The target is a Bacillales protein annotated as Type VII secretion system protein EssD-like domain-containing protein, possibly just one domain of it: MPKTSVQQQYIDAMDEMGGGGSRIEGPGEVPEKTFADNPFDDTGKLIPNAKYKAGEHQYNYETDQLGRIEKFSTDELKLTARDERLPHDANTPGKVTGDHAGHLAGDRFGGSPEIDNLVSQSSNVNLSKYKKIENQWAAAIKEGKQVKVNVEVKYEGDDLRPSKFIIDYEIDGEFFSKDLLN

The starting nanobody, numbered sequentially along its chain, was: QVQLVESGGGSVQAGGSLRLSCAASGKISDLSLVGWFRQAPGKEREGVAALRVVVGSTYYADSVKGRFTVSLDNAKNTVYLQMNSLKPEDTALYYCAAVDIVRGRVLSPSNYDYWGQGTQVTVSA

Backbone model:
């Protein structure tokens, strides 16, 4: 029986990357991504294989071949100029019971409240583990330090819910990295 | 349990090059971070370079940036440290280290669980 169209697209992409005559090898073999001024398609879903900017400070994002956010990055994380928190979309892809709509760039950093910056996170990741890292970033920024961030979002198979976050960051030239299992 | 074995150390004149190898007994793709550390006599062990296995990101201490390059060969299950433009202050015992789950400062020895026995690099003036 055919799998869902999302599952089949992911399986087909994996076959093309790892299979026979269409095999893609090494880092230079990742499908080319295109820049999108608007990352949403006509149905309000994220465009696959895209690069886009989002949020108050226009942070950088990428989607994979299934239209899932796989990367958030910035060379300079900044605090929001707003005094008040924005309400956000609670309907993130792949959400299971108990999940939160988690910001990749937190609201206090001017992150978008829409699904161009939101993923499904366990409550422990959202409220504790990711938040602790954000507290470190905010403290460093308030001390006048430069914070560079690169978050890779990993998925299992064609699941729309992230399985792991690889959070790499740099504070005034000191390197940090964290693996957060979701 | 992963075992790490360094090789490629030796003596070289200032300005020379060496390439260190770190062969892993287990599948290196199961590790999250591999790092190179060094310890000179009477000094603390310090981070030199590191590589995020899955992501491919590389990290370098300021003292070696632009001179040293860390790389991975998955087929040989080996991480390399290419050391160019060597200086006498690079003289040290060099260690390969690794960890399954990364949890902090990339160039801090305390965040690595598996360690090799070290290989000596000596750079003469």
């Amino acid at each position: 029986m055919p799998k869902t169209s999302v599952q089949q697209q992911y399986i087909d992409a994996m076959d093309e990357m790892g299979g026979g005559g269409s095999r893609i090898e090494g880092p230079g073999e990742v499908p080319e991504k295109t820049f999108a001024d608007n990352p949403f398609d006509d149905t309000g879903k994220l465009i696959p294989n895209a690069k886009y900017k989002a949020g108050e400070h226009q942070y950088n994002y990428e989607t994979d071949q299934l239209g899932r956010i796989e990367k958030f990055s910035t060379d300079e994380l900044k605090l929001t100029a707003r005094d008040e928190r924005l309400p956000h979309d609670a309907n993130t892809p792949g959400k299971v019971t108990g999940d939160h709509a988690g910001h990749l760039a937190g609201d206090r950093f001017g992150g978008s409240p829409e699904i161009d910056n939101l993923v499904s996170q366990s409550s422990n990741v959202n409220l504790s583990k990711y938040k602790k890292i954000e507290n470190q970033w905010a403290a460093a920024i308030k001390e006048g330090k430069q914070v560079k961030v690169n978050v890779e979002v990993k998925y299992e198979g064609d699941d729309l819910r992230p399985s792991k976050f690889i959070i790499d960051y740099e504070i005034d030239g000191e390197f940090f990295s964290k693996d957060l299992l979701n | 349990q992963v075992q790490l074995v360094e090789s490629g150390g030796g003596s070289v004149q200032a300005g020379g090059s060496l390439r260190l190898s770190c062969a892993a007994s287990g599948k290196i793709s199961d590790l999250s971070l591999v790092g190179w550390f060094r310890q000179a006599p009477g000094k603390e062990r310090e981070g030199v370079a590191a590589l995020r296995v899955v992501v491919g990101s590389t990290y370098y201490a300021d003292s070696v940036k632009g001179r040293f390059t860390v790389s991975l060969d998955n087929a040989k299950n080996t991480v390399y440290l290419q050391m160019n433009s060597l200086k006498p202050e690079d003289t040290a015992l060099y260690y390969c280290a690794a960890v399954d789950i990364v949890r902090g400062r990339v160039l801090s020895p305390s965040n690595y669980d598996y360690w090799g026995q070290g290989t000596q690099v000596t750079v003469s003036a």

All structures and effects described here were computed rather than measured, with each design judged at its predicted interface.

## Val54Glu and Tyr59Trp

With Val54Glu and Tyr59Trp in CDR2, the target was predicted to be engaged better than by the starting design. Val54 had only grazed target Lys154, whereas glutamate packed against Lys154 and Ile166 and formed a salt bridge with Lys164. Tryptophan gave up tyrosine's hydrogen bond to target Asp168 but spread its larger ring across Asp168, Phe175 and Ser177. Either change could have helped, and both entered the template, the best design so far.

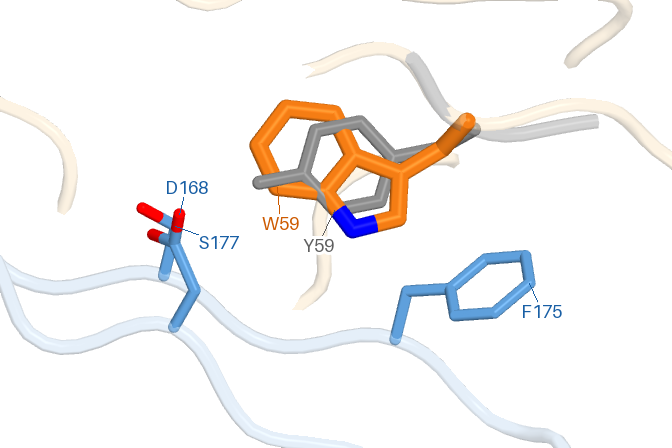
Tyr59Trp, with the old side chain in gray, the new one in orange, and target Asp168, Phe175 and Ser177 in blue. Each close-up shows one of several predicted models, with close polar atoms joined by dashes; the text counts only contacts that most of the models share.

## Val55His

The predicted effect of Val55His on binding was detrimental. Histidine packed against target Glu152, as valine had, and gained no new partner. Nearby, the binder's Glu54 ended up close to target Asp179, and repulsion between those negative charges may have contributed.

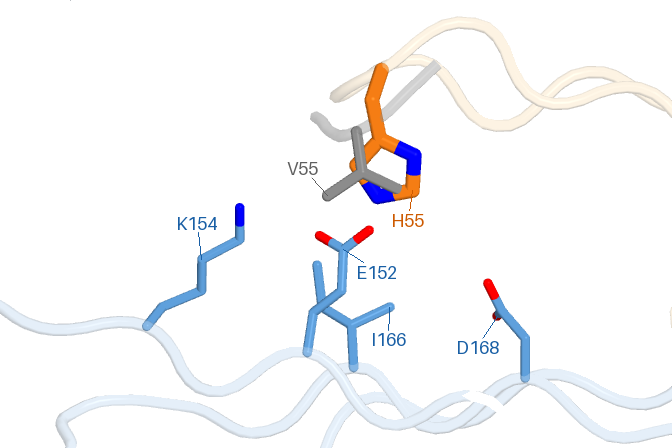
Val55His beside target Glu152, Lys154, Ile166 and Asp168.

## Leu107Val

The CDR3 variant Leu107Val was modelled as a weaker binder than the template. Leucine had brushed target Phe175, while the shorter valine made no lasting contact. The binder's Val106 also lost its packing on Phe176 and Ser177, and Trp59 its packing on Asp168, suggesting that leucine helped position its neighbors.

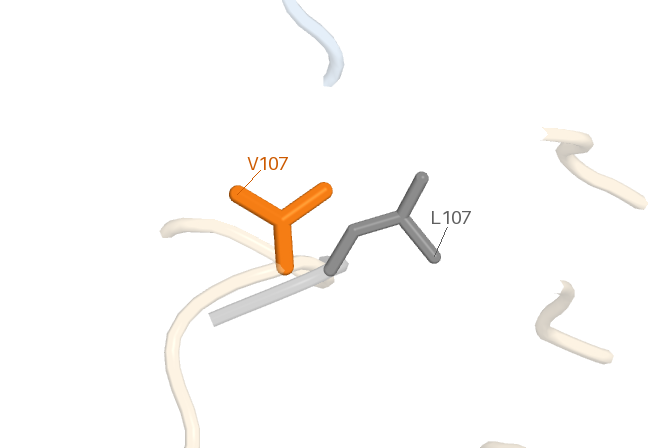
Leu107Val, with the old binder overlaid on the new pose and no target residue near enough to draw.

## Arg52Gln and Arg105Val

With Arg52Gln and Arg105Val together, predicted engagement was far worse, and the variant could not be placed reliably on the target. Arg52 in CDR2 had formed salt bridges with target Asp168 and Asp179, plus hydrogen bonds to Ser177 and the Lys178 backbone. Arg105 in CDR3 had paired with Glu174. Removing both positive charges from this acidic surface may have been too much, though their shares could not be separated.

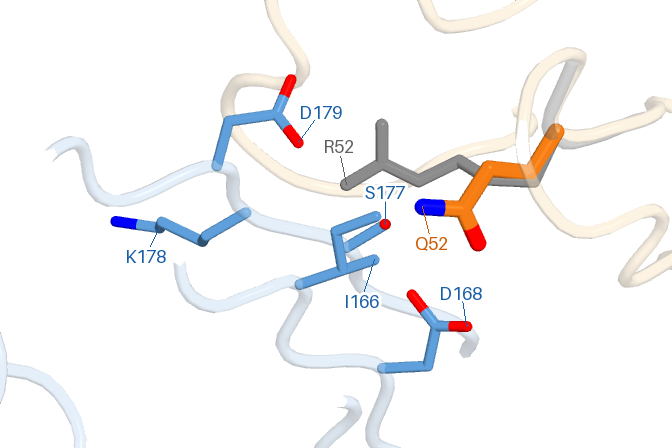
Arg52Gln overlaid on the earlier pose, near target Asp168, Ser177 and Asp179.

## Trp59Asn

Trp59Asn had an unfavorable effect on computed binding. Of tryptophan's target partners, Asp168, Phe175 and Ser177, asparagine kept only Phe175. The pose shifted, and the binder's Arg52, Glu54 and Val102 also lost contacts. A small polar side chain apparently could not replace the broad ring.

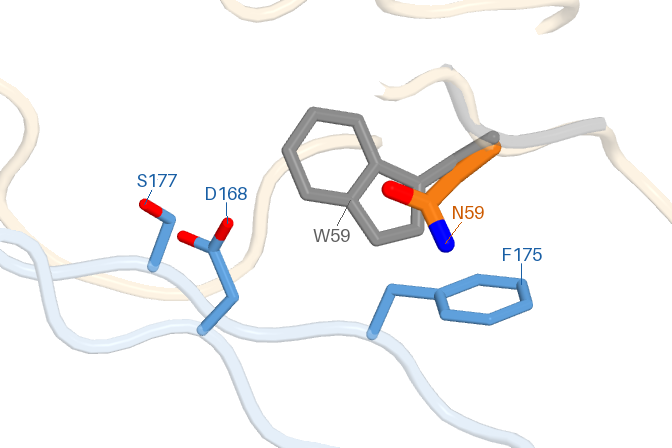
Trp59Asn beside target Asp168, Phe175 and Ser177.

## Val55Leu

The Val55Leu variant was a stronger predicted binder and became the template. Leucine kept the contact with target Glu152 and reached Ile166, against which the binder's Arg52 now packed too. This extra hydrophobic contact probably outweighed losing Arg52's hydrogen bond to the Lys178 backbone and Glu54's packing on Lys154.

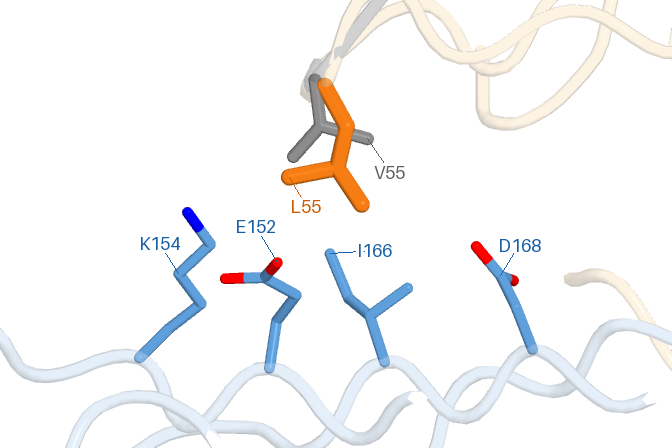
Val55Leu near target Glu152 and Ile166, with the old binder overlaid on the new pose.

## Trp59Tyr and Val106Ser

With Trp59Tyr and Val106Ser, the target was expected to be engaged far less well, and no dependable pose emerged. Trp59 had rested on target Asp168 and Phe175. Val106 had packed along Phe175, Phe176 and Ser177 while hydrogen bonding to Phe175, backbone to backbone. Since the starting design had accommodated Tyr59, the small, polar serine was the likelier cause, but it was not tested alone.

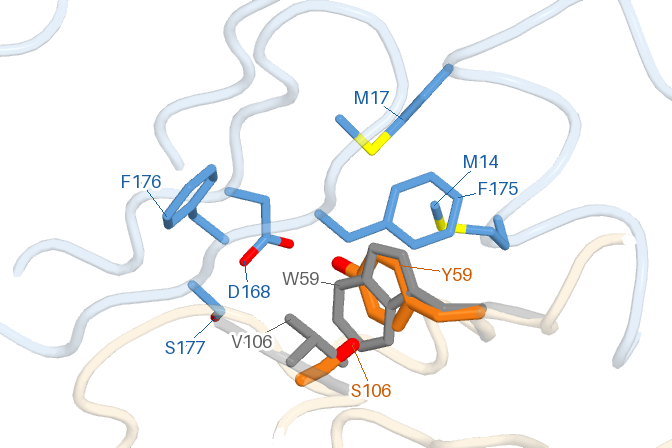
Trp59Tyr and Val106Ser overlaid on the earlier pose, near target Asp168, Phe175, Phe176 and Ser177.

## Glu54Ile

The modelled effect of Glu54Ile was strongly detrimental. Glutamate's salt bridge with target Lys164 and its packing on Ile166 gave way to a glancing contact with Lys164. Like the original valine, isoleucine offered the nearby lysines no opposite charge, which suggests that the acid mattered.

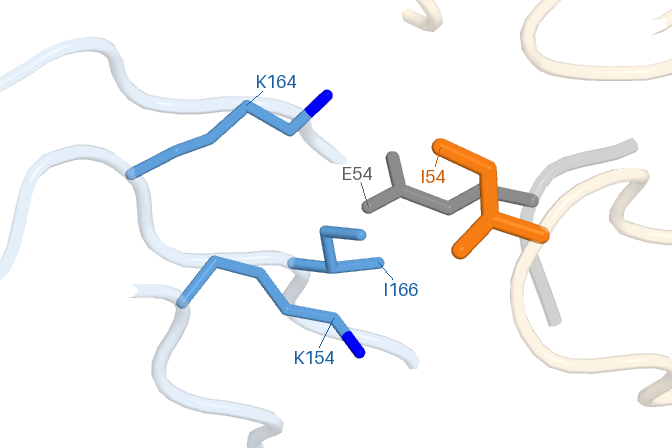
Glu54Ile among target Lys154, Lys164 and Ile166.

## Arg105Tyr

As a variant of the template, Arg105Tyr was predicted to be a much weaker binder, with no trustworthy placement on the target. Arginine had lain along target Glu174 and Phe176 and formed a salt bridge with the former. Tyrosine removed the charge and replaced a flexible chain with a rigid ring, and this variant alone could not show which mattered.

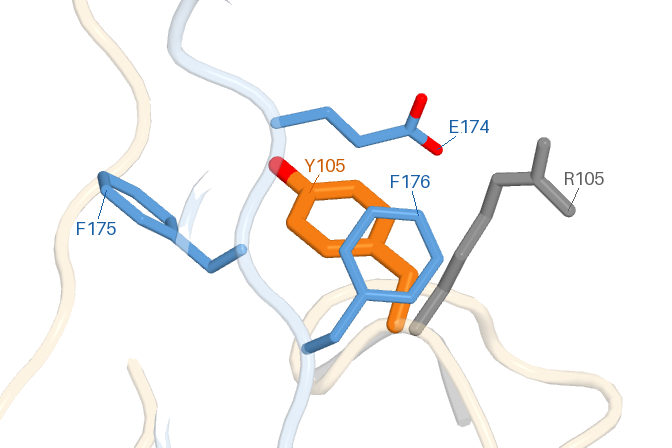
Arg105Tyr overlaid on the earlier pose, beside target Glu174, Phe175 and Phe176.

## Gly104Glu

With Gly104Glu in CDR3, modelled engagement was worse than the template's. Glycine's backbone had hydrogen bonded to that of target Ser177. Glutamate lost this bond and only skimmed Phe176 and Ser177 as the pose moved. Glycine's small size and flexibility may have helped the loop settle against the target strand.

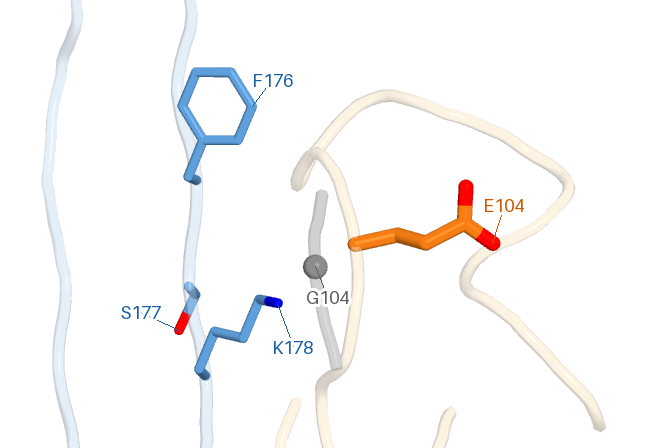
Gly104Glu near target Phe176, Ser177 and Lys178.

## Val106Leu

Val106Leu was highly detrimental to predicted binding. Leucine kept valine's backbone hydrogen bond to target Phe175 and its packing on Phe175, Phe176 and Ser177, although the pose shifted. The contacts did not explain the drop. Possibly valine's compact, beta-branched shape suited pairing with a strand better.

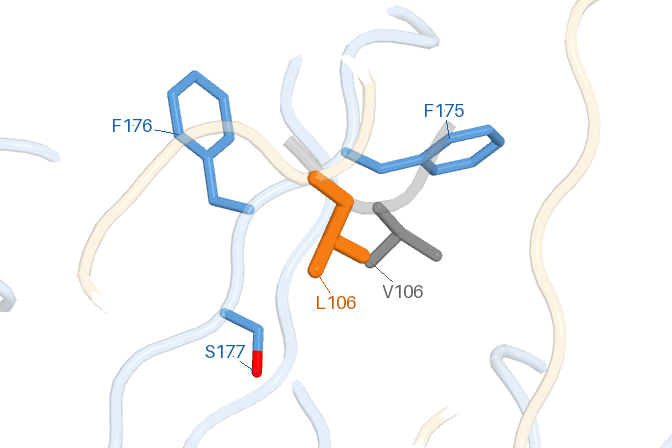
Val106Leu against target Phe175, Phe176 and Ser177.

## Leu55Tyr

The Leu55Tyr variant was computed to bind more weakly than the template. Tyrosine kept target Ile166 but traded Glu152 for Lys154, the pose shifted, and the binder's Arg52 came away from Ile166. Together with the histidine result, this suggested that an aliphatic side chain fitted here better than a ring.

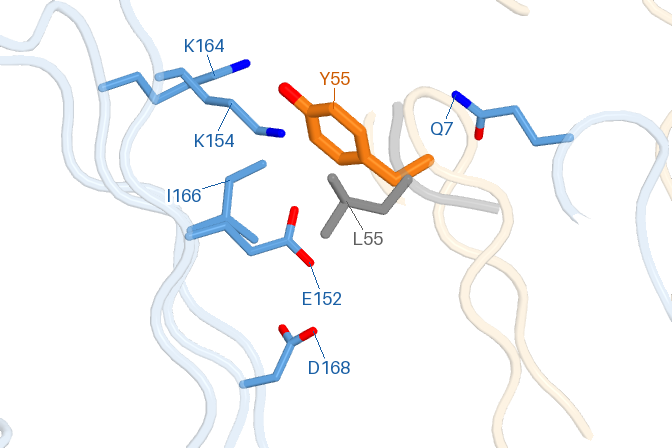
Leu55Tyr near target Glu152, Lys154 and Ile166.

## Arg52Ile and Trp59Thr

With Arg52Ile and Trp59Thr in place, predicted engagement was much poorer, and the pose was uncertain. Isoleucine could not reproduce arginine's salt bridges to target Asp168 and Asp179 or its hydrogen bond to Ser177. Threonine offered far less surface than tryptophan for Asp168 and Phe175. Either loss, or both, could have been responsible.

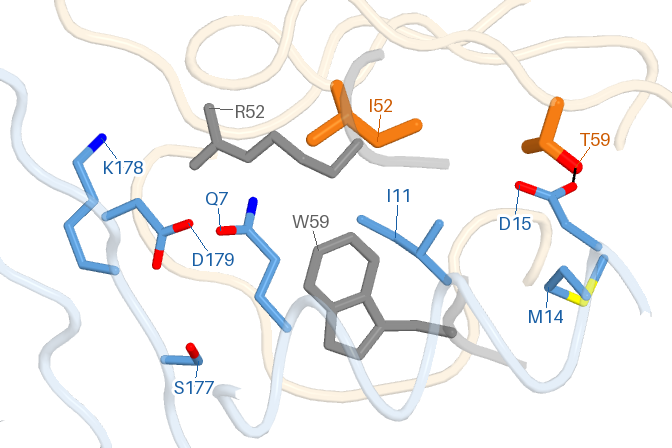
Arg52Ile and Trp59Thr overlaid on the earlier pose, with target residues including Ser177, Lys178 and Asp179.

## Val102Ala

The computed effect of Val102Ala in CDR3 was strongly favorable, and it joined the template. Alanine kept valine's backbone hydrogen bonds with target Asp179 and its packing on Ser177, while trading packing on Asp179 for Lys178. Next door, the binder's Arg103 gained a backbone-to-backbone hydrogen bond with Ser177. The smaller side chain probably let the loop pair more closely with the strand.

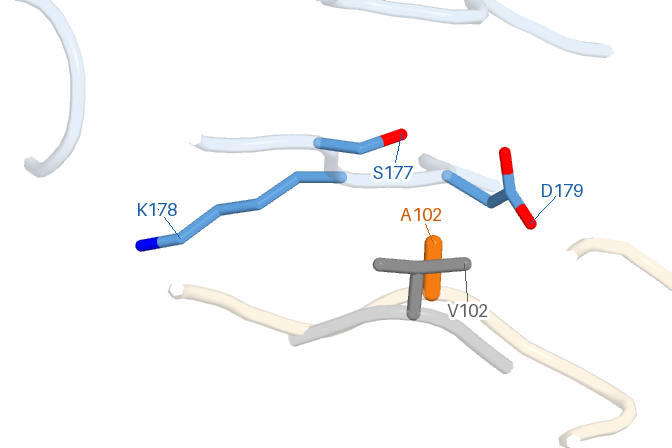
Val102Ala beside target Ser177, Lys178 and Asp179.

## Arg105Leu

Arg105Leu was predicted to be about as effective a binder as the template, which kept arginine. Leucine lost the salt bridge with target Glu174 but still packed on Glu174 and Phe176. The charge therefore looked dispensable, at least with Ala102 present, hinting that tyrosine's earlier problem had been its shape.

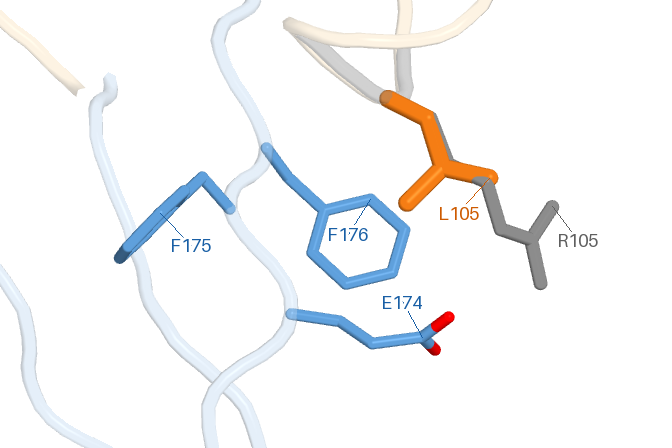
Arg105Leu near target Glu174 and Phe176, with the old binder overlaid on the new pose.

## Ile101Asn

With Ile101Asn in CDR3, the target was expected to be engaged about as well as before, and the template stayed unchanged. Both side chains made only fleeting contact with target Asp179 and Leu181, so polarity probably mattered little at this edge of the interface.

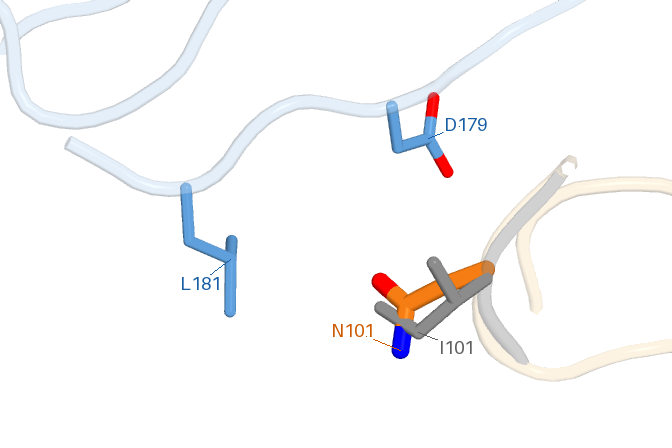
Ile101Asn near target Asp179 and Leu181.

## Trp59Phe and Gly104Gln

Together, Trp59Phe and Gly104Gln were very detrimental to modelled binding, and neither was kept. Phenylalanine held on to target Phe175 but lost tryptophan's contacts with Asp168 and Ser177. Glutamine, unlike the earlier glutamate, preserved the backbone hydrogen bond to Ser177. The binder's Ala102 also came off Lys178, and Leu107 off Phe175. Lost packing was a plausible cause, but it could not be assigned to either substitution.

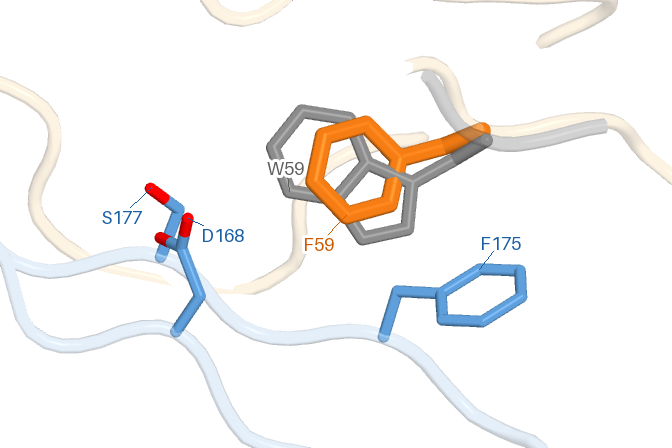
Trp59Phe beside target Asp168, Phe175 and Ser177.

## What the predictions favor

The best design carried Val54Glu, Val55Leu, Tyr59Trp and Val102Ala, and was predicted to bind far better than the starting nanobody, with a confidently modelled interface.

Its sequence was: QVQLVESGGGSVQAGGSLRLSCAASGKISDLSLVGWFRQAPGKEREGVAALRVELGSTWYADSVKGRFTVSLDNAKNTVYLQMNSLKPEDTALYYCAAVDIARGRVLSPSNYDYWGQGTQVTVSA

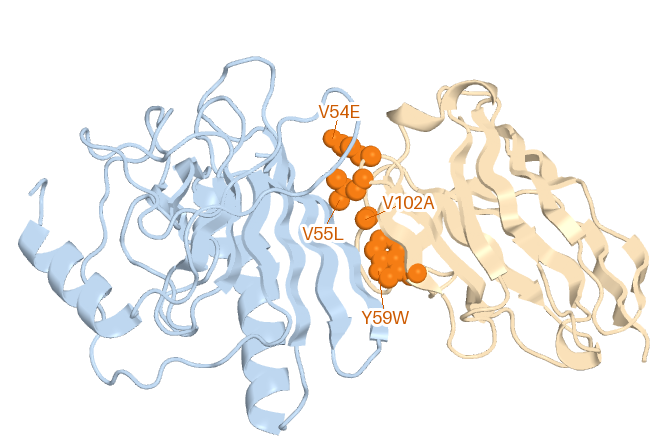
The final complex, with the target in pale blue, the binder in pale orange, and side chains that differ from the start as orange spheres.

The predictions favored a CDR3 that paired its backbone with the target strand from Phe175 to Asp179. That called for compact side chains: alanine at binder position 102, glycine at 104 and valine at 106, supported by leucine at 107. Position 105 accepted arginine or leucine against target Glu174 and Phe176, and position 101 accepted a polar replacement.

In CDR2, they favored an acid at 54 for target Lys164, leucine at 55 for Glu152 and Ile166, and tryptophan at 59 across Asp168, Phe175 and Ser177. Arg52, bridging target Asp168 and Asp179, looked worth keeping, although it was only ever replaced alongside another residue.

The changes to avoid, on these predictions, were a hydrophobic residue at 54, rings at 55 or 105, a small polar residue at 59, a shorter side chain at 107, and added bulk at 102, 104 or 106.